Side chains at the interface of a minibinder and molybdopterin synthase

The surface this binder covers on the catalytic subunit of bacterial molybdopterin synthase mixes oily and charged groups. A phenylalanine, a tryptophan, a methionine and a leucine offer nonpolar packing, while several glutamates and two neighboring arginines offer hydrogen bonds and salt bridges. The binder is a helical miniprotein of 91 residues. All structures here are computed, so every effect on binding is a prediction and not a measurement.

Target sequence: MFVLTTKAINEIEIPPLLKSLNNGGIVLFEGVVRNHNEGRAVRSLEYECFNEMAQLEGDAIINDAFLKFGIKHIYAIHRYGHLELGEVALRVAVSAPHRTEAFFVCQFVIDEIKRRVPIWKKEHYVEGASDWVACHSCGGPHP

Starting binder: MSEAERMRRKIEEARDALAAVDPKKDPKRAARLARRHAQLILEAIERGLLPEPELREEFMELLRLVEGSLKSPEGRGYYRILEKIQEELNR

Modelled complex:
């Protein structure tokens, strides 16, 4: 399941679908707003989400993960709008029979969201100008 | 005039033409203009004609102009071009 929201993610519970007695591996990832980007101090973030395309791509990513790995207990939620430092921008939870599949699928879903989903961020730096960039550059070191 | 300047002018004209159409009143024309705008952006990416930050901003404007229209039958006519642009800009 792929969800877009303007609400704080800590107010949204992970669905009970991850409570499966057949699954022994649960992985939770949270991408949070950091106080630095590329050596510059960050004051806050804004995400712009193009909801219709973003939902279509997010749903396709969840389906691709099922087709590729056979794993269907996947929950991803991305926040958009204005976020303060330390707030959660992205949460991905995967439940699988074993930890190896849970980690692989979680990584796959995160990478595909950053590549395919039209969610763009603008970091509001303490000093200097800011630009809109794809979410691909929002989570850490990138190629 | 350089090839880059000619491409920039074509993209600006296509954007302005799309922005002038109400997709609720003329969805087929809006879709044709959206397709044209998207095709020019993709061509500029593939040929390396314009700076990537400029192409990212133009693509964001295209997405704003077509928001709410992609699930329509007319939106199917250009959705795959939008997917390809998104993937190329995030490579």
């Amino acid at each position: 399941m792929f969800v877009l929201t303007t609400k704080a993610i800590n107010e949204i519970e992970i669905p009970p679908l991850l409570k499966s007695l057949n699954n022994g591996g649960i992985v939770l990832f949270e991408g949070v707003v950091r106080n630095h980007n590329e050596g510059r101090a960050v004051r806050s973030l804004e995400y712009e989400c193009f909801n219709e395309m973003a939902q279509l791509e997010g749903d396709a990513i969840i389906n691709d993960a099922f087709l590729k790995f056979g794993i269907k207990h996947i929950y991803a939620i991305h926040r958009y709008g204005h976020l303060e430092l330390g707030e959660v921008a992205l949460r991905v939870a995967v439940s699988a029979p074993h930890r190896t599949e849970a980690f692989f699928v979680c990584q796959f879903v995160i990478d595909e969201i950053k590549r395919r989903v039209p969610i763009w961020k603008k970091e509001h730096y303490v000093e200097g100008a800011s630009d809109w960039v794809a979410c691909h550059s929002c989570g850490g070191p990138h190629p | 005039m350089s090839e880059a300047e000619r491409m920039r002018r074509k993209i600006e004209e296509a954007r302005d033409a799309l922005a002038a159409v109400d997709p609720k009143k003329d969805p087929k024309r809006a879709a044709r203009l959206a397709r044209r705008h998207a095709q020019l952006i993709l061509e500029a990416i593939e040929r390396g004609l314009l700076p990537e930050p400029e192409l990212r901003e133009e693509f964001m404007e295209l997405l704003r102009l077509v928001e709410g229209s992609l699930k329509s039958p007319e939106g199917r006519g250009y959705y795959r071009i939008l997917e390809k642009i998104q993937e190329e800009l995030n490579r």

At the start, the binder's third helix lies against target Phe50 and Trp120, with its Arg64 forming a salt bridge to target Glu48. The following loop, residues 67 to 71, hydrogen-bonds to target Glu52, mostly through its backbone. The fourth helix covers target Met53, Leu56, Glu57 and the stretch from Arg115 to Pro118. Each variant is made from the best design so far, called the parent, and compared with it.

Assuming the binder acquires Y79R, the complex is predicted to be more stable. Tyr79, in the fourth helix, rests on target Met53 and Leu56 and hydrogen-bonds to target Glu57, whereas arginine keeps only the Leu56 contact. Elsewhere, binder Gln86 reaches target Met53 and binder Met60 leaves target Glu48. A positive charge may suit this acidic neighborhood, but the contacts do not clearly explain the gain. This variant becomes the parent.

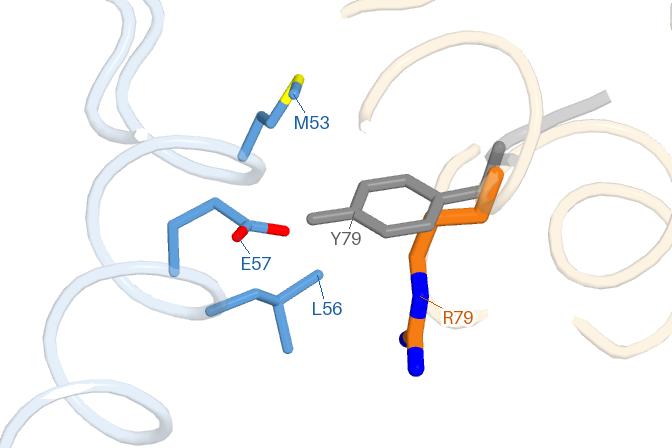
Y79R beside target Met53, Leu56 and Glu57, with the old side chain in gray, the new one in orange and target residues in blue. Throughout, dashed lines are the polar contacts of just the one model drawn; the description keeps to bonds found in a majority of the models.

The model's output for L63M with K71Y is severely impaired binding. In the parent, Leu63 in the third helix sits against target Phe50, and Lys71 in the loop lies along target Glu52 and bonds to it through the backbone. The variant cannot be placed reliably on the target, so neither mutation can be singled out. Both are dropped.

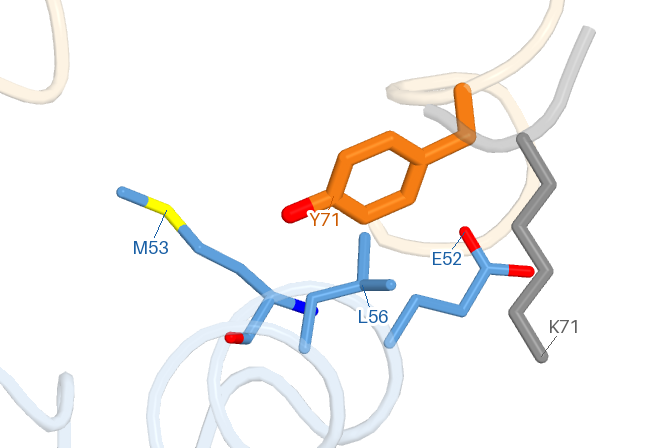
K71Y with target Glu52, Met53 and Leu56.

The variant combining E83Q and E87R shows a gain in predicted affinity. Binder Glu83, in the fourth helix, holds a negative charge close to target Glu57, and glutamine replaces that repulsion with a hydrogen bond. Binder position 87 gives up a salt bridge to target Arg115, and its new arginine lies against both Arg115 and Arg116 despite their like charge. Relief at position 83 is a plausible cause, though the two effects cannot be separated. Both mutations carry forward.

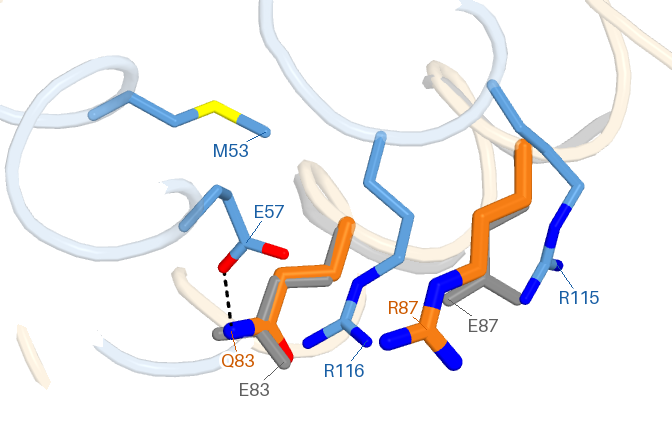
E83Q and E87R among target Met53, Glu57, Arg115 and Arg116.

With Q39E and E67N, the complex is expected to be far less stable. Binder position 39, in the second helix, has no lasting contact with the target in either form. In the loop, Glu67 sits near target Glu52, but Asn67 meets target Met53, Glu57 and the backbone of Arg116, because the binder now docks differently. Removing an apparent repulsion is evidently no guarantee of improvement, and the parent stays.

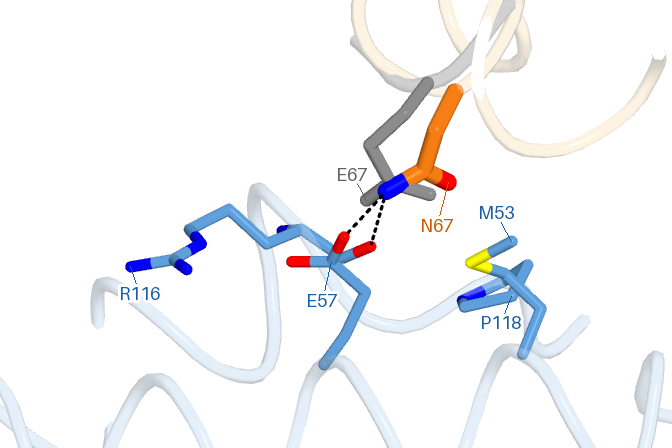
E67N near target Met53, Glu57, Arg116 and Pro118, with the old binder laid onto the new pose.

For M60L with R64Y, the model reports much weaker binding. Both lie in the third helix, where leucine retains methionine's contacts with target Phe50 and Trp120. Tyr64 still touches Phe50, but offers target Glu48 a hydrogen bond in place of arginine's salt bridge. The lost charge pair may be the cost, although the branched leucine could contribute too. Neither is kept.

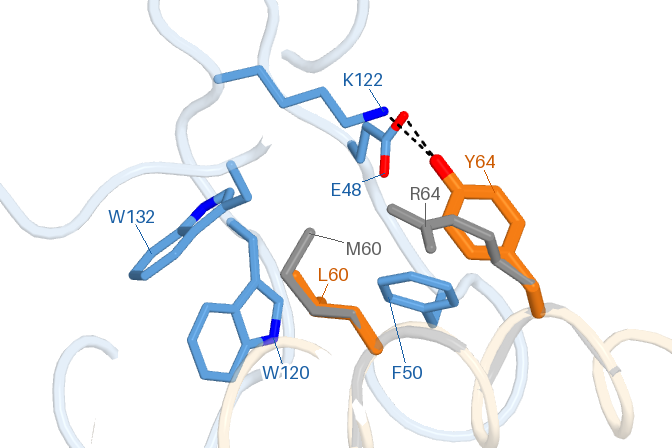
M60L and R64Y near target Glu48, Phe50 and Trp120, with the old binder laid onto the new pose.

Assessed against the target, E67M with R87E gives a large loss in computed affinity. Methionine removes the loop's charge near target Glu52, and glutamate returns to binder position 87 beside target Arg115 and Arg116. Both look sensible by charge alone, yet the model finds no dependable arrangement for the complex. The contacts leave this unexplained, and the parent stands.

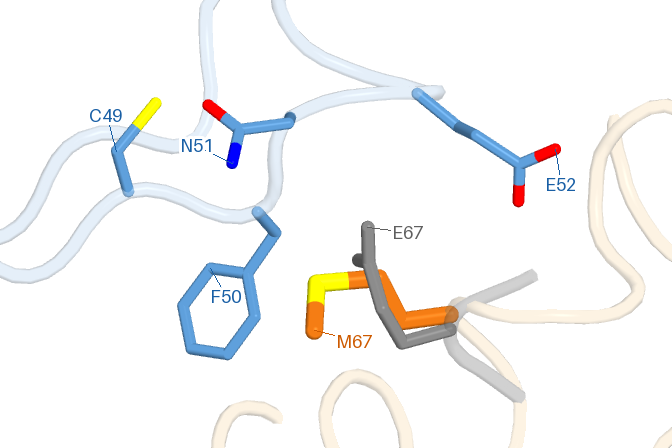
E67M beside target Phe50, Asn51 and Glu52, with the variant laid onto the parent's pose.

If the binder takes on M60L and L82W, the modeled complex is much less stable. The parent's Met60 covers target Phe50 and Trp120, and its Leu82, in the fourth helix, meets target Met53. Tryptophan may be too bulky for that spot, but the variant's placement is too uncertain to tell. The pair is discarded.

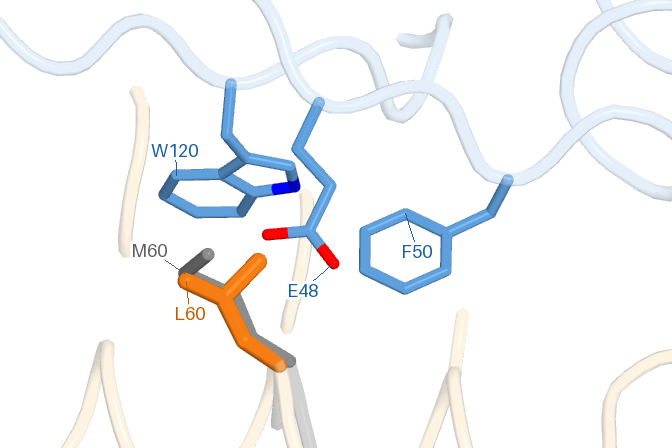
M60L with target Glu48, Phe50 and Trp120.

The prediction for E67K with L82W is sharply impaired binding. Lysine could in principle pair with target Glu52, but it arrives with the same large ring in place of the leucine on target Met53, and no trustworthy docking emerges. Both variants carrying Trp82 fare badly, as do all three that replace binder Glu67, so either mutation could be responsible. The parent is unchanged.

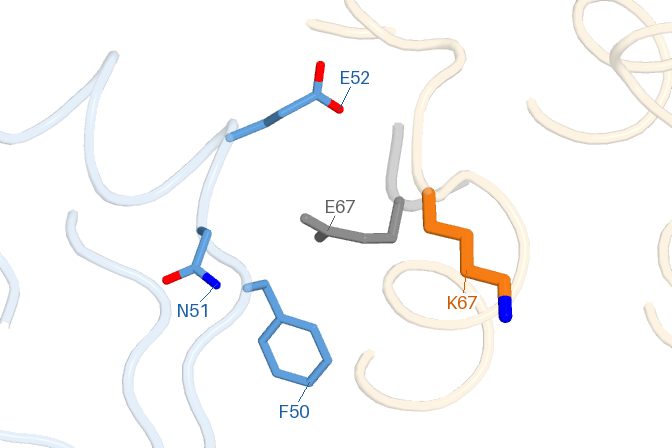
E67K beside target Phe50, Asn51 and Glu52, with the variant laid onto the parent's pose.

The variant with R64Y and L89W shows a steep drop in predicted affinity. It removes the arginine that pairs with target Glu48 and enlarges Leu89, a fourth-helix residue with no consistent target contact in this parent. There is no reliable structure from which to read new contacts. A second poor result with Tyr64 hints that the salt bridge matters, and both mutations are left behind.

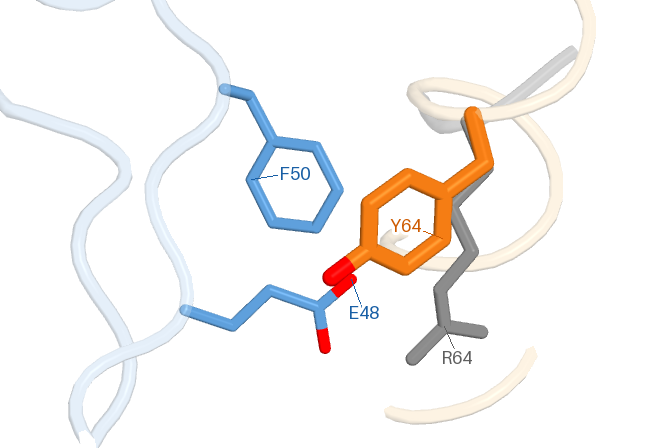
R64Y beside target Glu48 and Phe50, with the variant laid onto the parent's pose.

Given R56A and V66A, both in the third helix, the complex is predicted to be less stable. Ala56 touches target Trp120, which this parent's Arg56 does not steadily do, and binder position 66 only grazes target Glu52 either way. Binder Met60 and Lys71 even gain contacts, with target Trp132 and Glu52 respectively. The interface does not account for the loss, which might instead reflect poorer packing within the binder. The parent is retained.

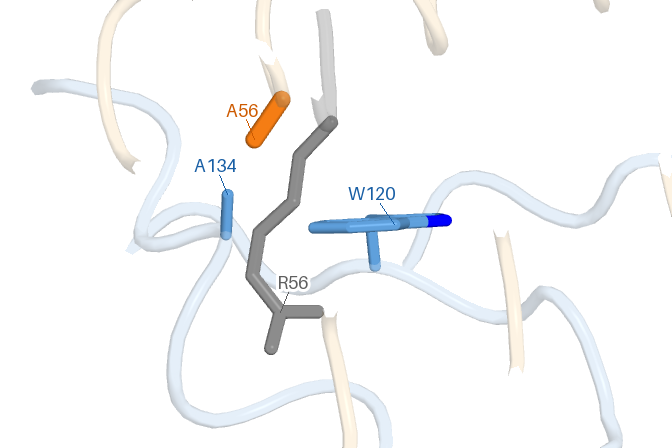
R56A with target Trp120 and Ala134.

For P53G with R79Y, the model returns improved binding. Binder position 53, in the third helix, makes no regular target contact as proline or glycine. Where Arg79 meets only target Leu56, the restored tyrosine spans target Met53, Leu56 and Glu57 and hydrogen-bonds to that glutamate. In the loop, Glu67 gains a bond to the backbone of target Glu52, and Lys71 settles against the same residue.

Since the opposite swap, Y79R, is favored in the starting design, tyrosine is not simply the better residue. Its value may depend on having Gln83 and Arg87 nearby, or Gly53 may supply the gain by letting the helix adjust. Both mutations pass into the new parent.

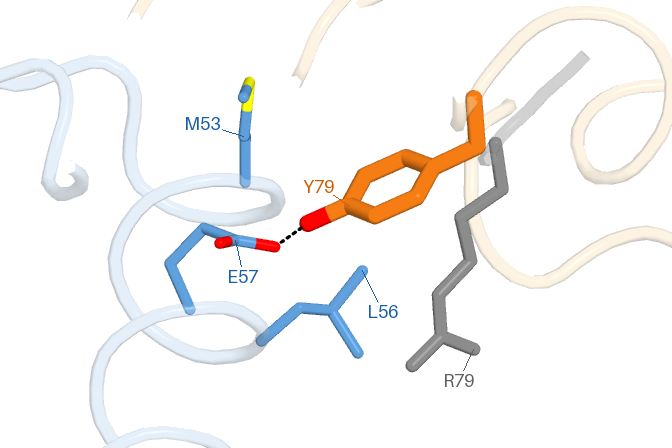
R79Y with target Met53, Leu56 and Glu57.

Variant R56K shows essentially no change in computed affinity. In the new parent, Arg56 leans on target Trp120, and lysine does likewise. Both have a long hydrocarbon stem and a positive tip that can lie against an aromatic ring, so the swap is chemically mild. The parent keeps arginine.

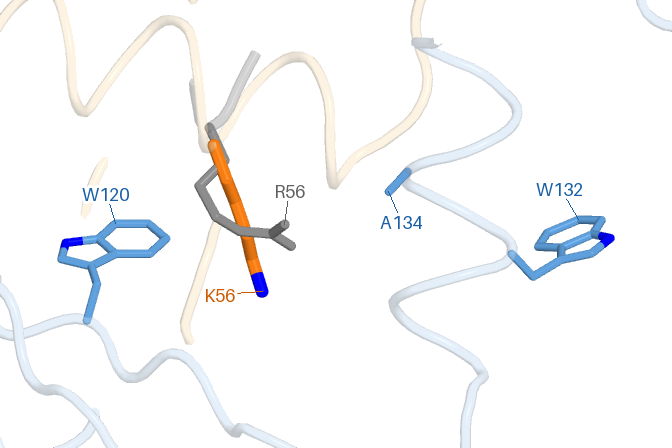
R56K with target Trp120, Trp132 and Ala134.

Should the binder acquire Y79S and R87K, the complex is expected to be far less stable. The short serine loses all of tyrosine's contacts with target Met53, Leu56 and Glu57. Lys87 still lies against target Arg115 and Arg116, but lacks the salt bridge to target Glu57 that Arg87 makes in this parent. Lost packing and lost polar bonds could both contribute, and neither mutation is adopted.

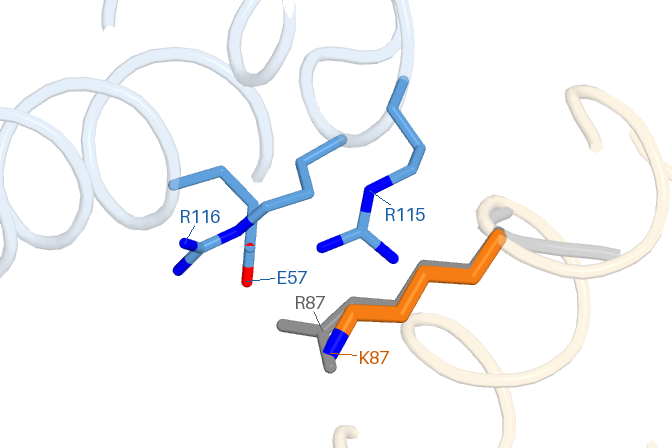
R87K with target Glu57, Arg115 and Arg116.

Modeled binding for E57M with S69H is about the same as the parent's. The binder's own Glu57, in the third helix, does not engage the target, nor does its replacement. His69 makes the same backbone hydrogen bond to target Glu52 as Ser69, which probably explains why such a different side chain is tolerated. The parent remains in place.

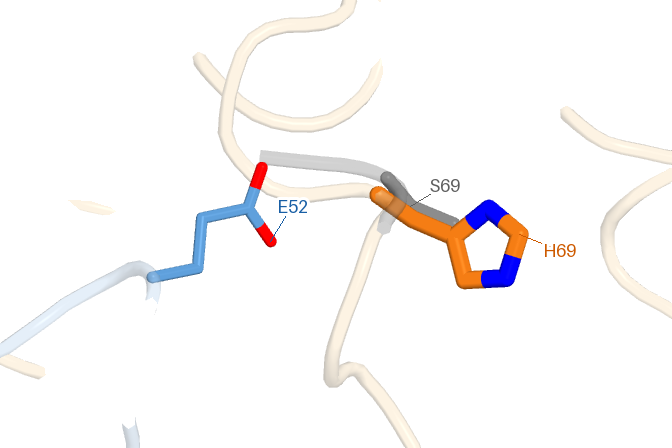
S69H with target Glu52.

The variant pairing L63V with G68N suffers a large loss in predicted affinity. Val63 keeps leucine's contact with target Phe50 and adds target Met53, while Asn68 preserves the loop's backbone bond to target Glu52, so the contacts offer no explanation. Glycine can adopt loop geometries that strain other residues, and valine suits helices less well than leucine, either of which might matter. The pair is set aside.

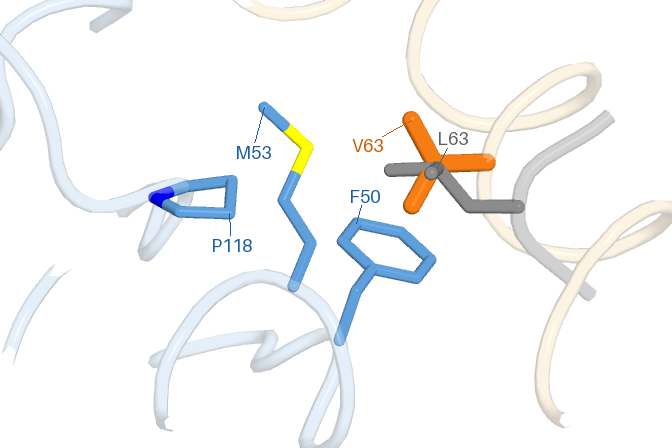
L63V with target Phe50, Met53 and Pro118.

With R56E, the complex is predicted to be about as stable as before. Glutamate only brushes target Trp120, where arginine rests against it. Reversing the charge and loosening the contact has little effect, suggesting that binder position 56 contributes little. Arginine stays.

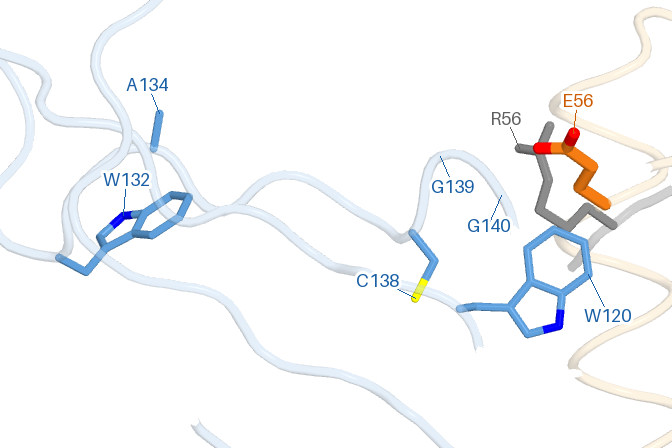
R56E with target Trp120, Trp132, Ala134 and Cys138.

The best design overall comes from the P53G and R79Y variant. It differs from the start by P53G, E83Q and E87R, ranks far above it in predicted binding, and has a confidently modeled interface.

Final binder: MSEAERMRRKIEEARDALAAVDPKKDPKRAARLARRHAQLILEAIERGLLPEGELREEFMELLRLVEGSLKSPEGRGYYRILQKIQRELNR

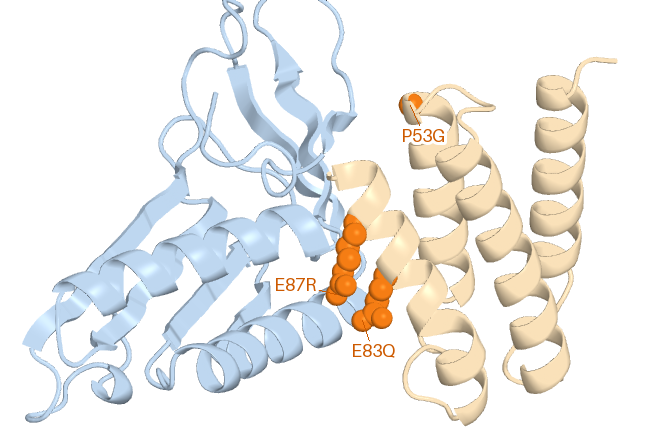
The final complex, with the target in pale blue, the binder in pale orange and side chains that differ from the start as orange spheres.

The predictions favor a binder that covers target Phe50, Trp120 and Met53 with nonpolar side chains, here Phe59, Met60, Leu63, Leu70, Leu82 and Leu89, and gives each nearby glutamate a partner. Binder Arg64 pairs with target Glu48, the backbone of binder residues 68 to 71 holds target Glu52, and binder Tyr79, Gln83 and Arg87 surround target Glu57. Binder Gln86 adds bonds to the target backbone at Arg115 and Val117. Position 79 does well with a large side chain, tyrosine or arginine depending on context, while binder positions 56, 57 and 69 accept some variety.

The same predictions argue against an acid at binder position 83, serine at 79, aromatic replacements at 64, 71, 82 or 89, and changes to Met60, Leu63, Glu67 or Gly68. These cautions all come from paired mutations, so they mark risky choices without establishing the cost of any one.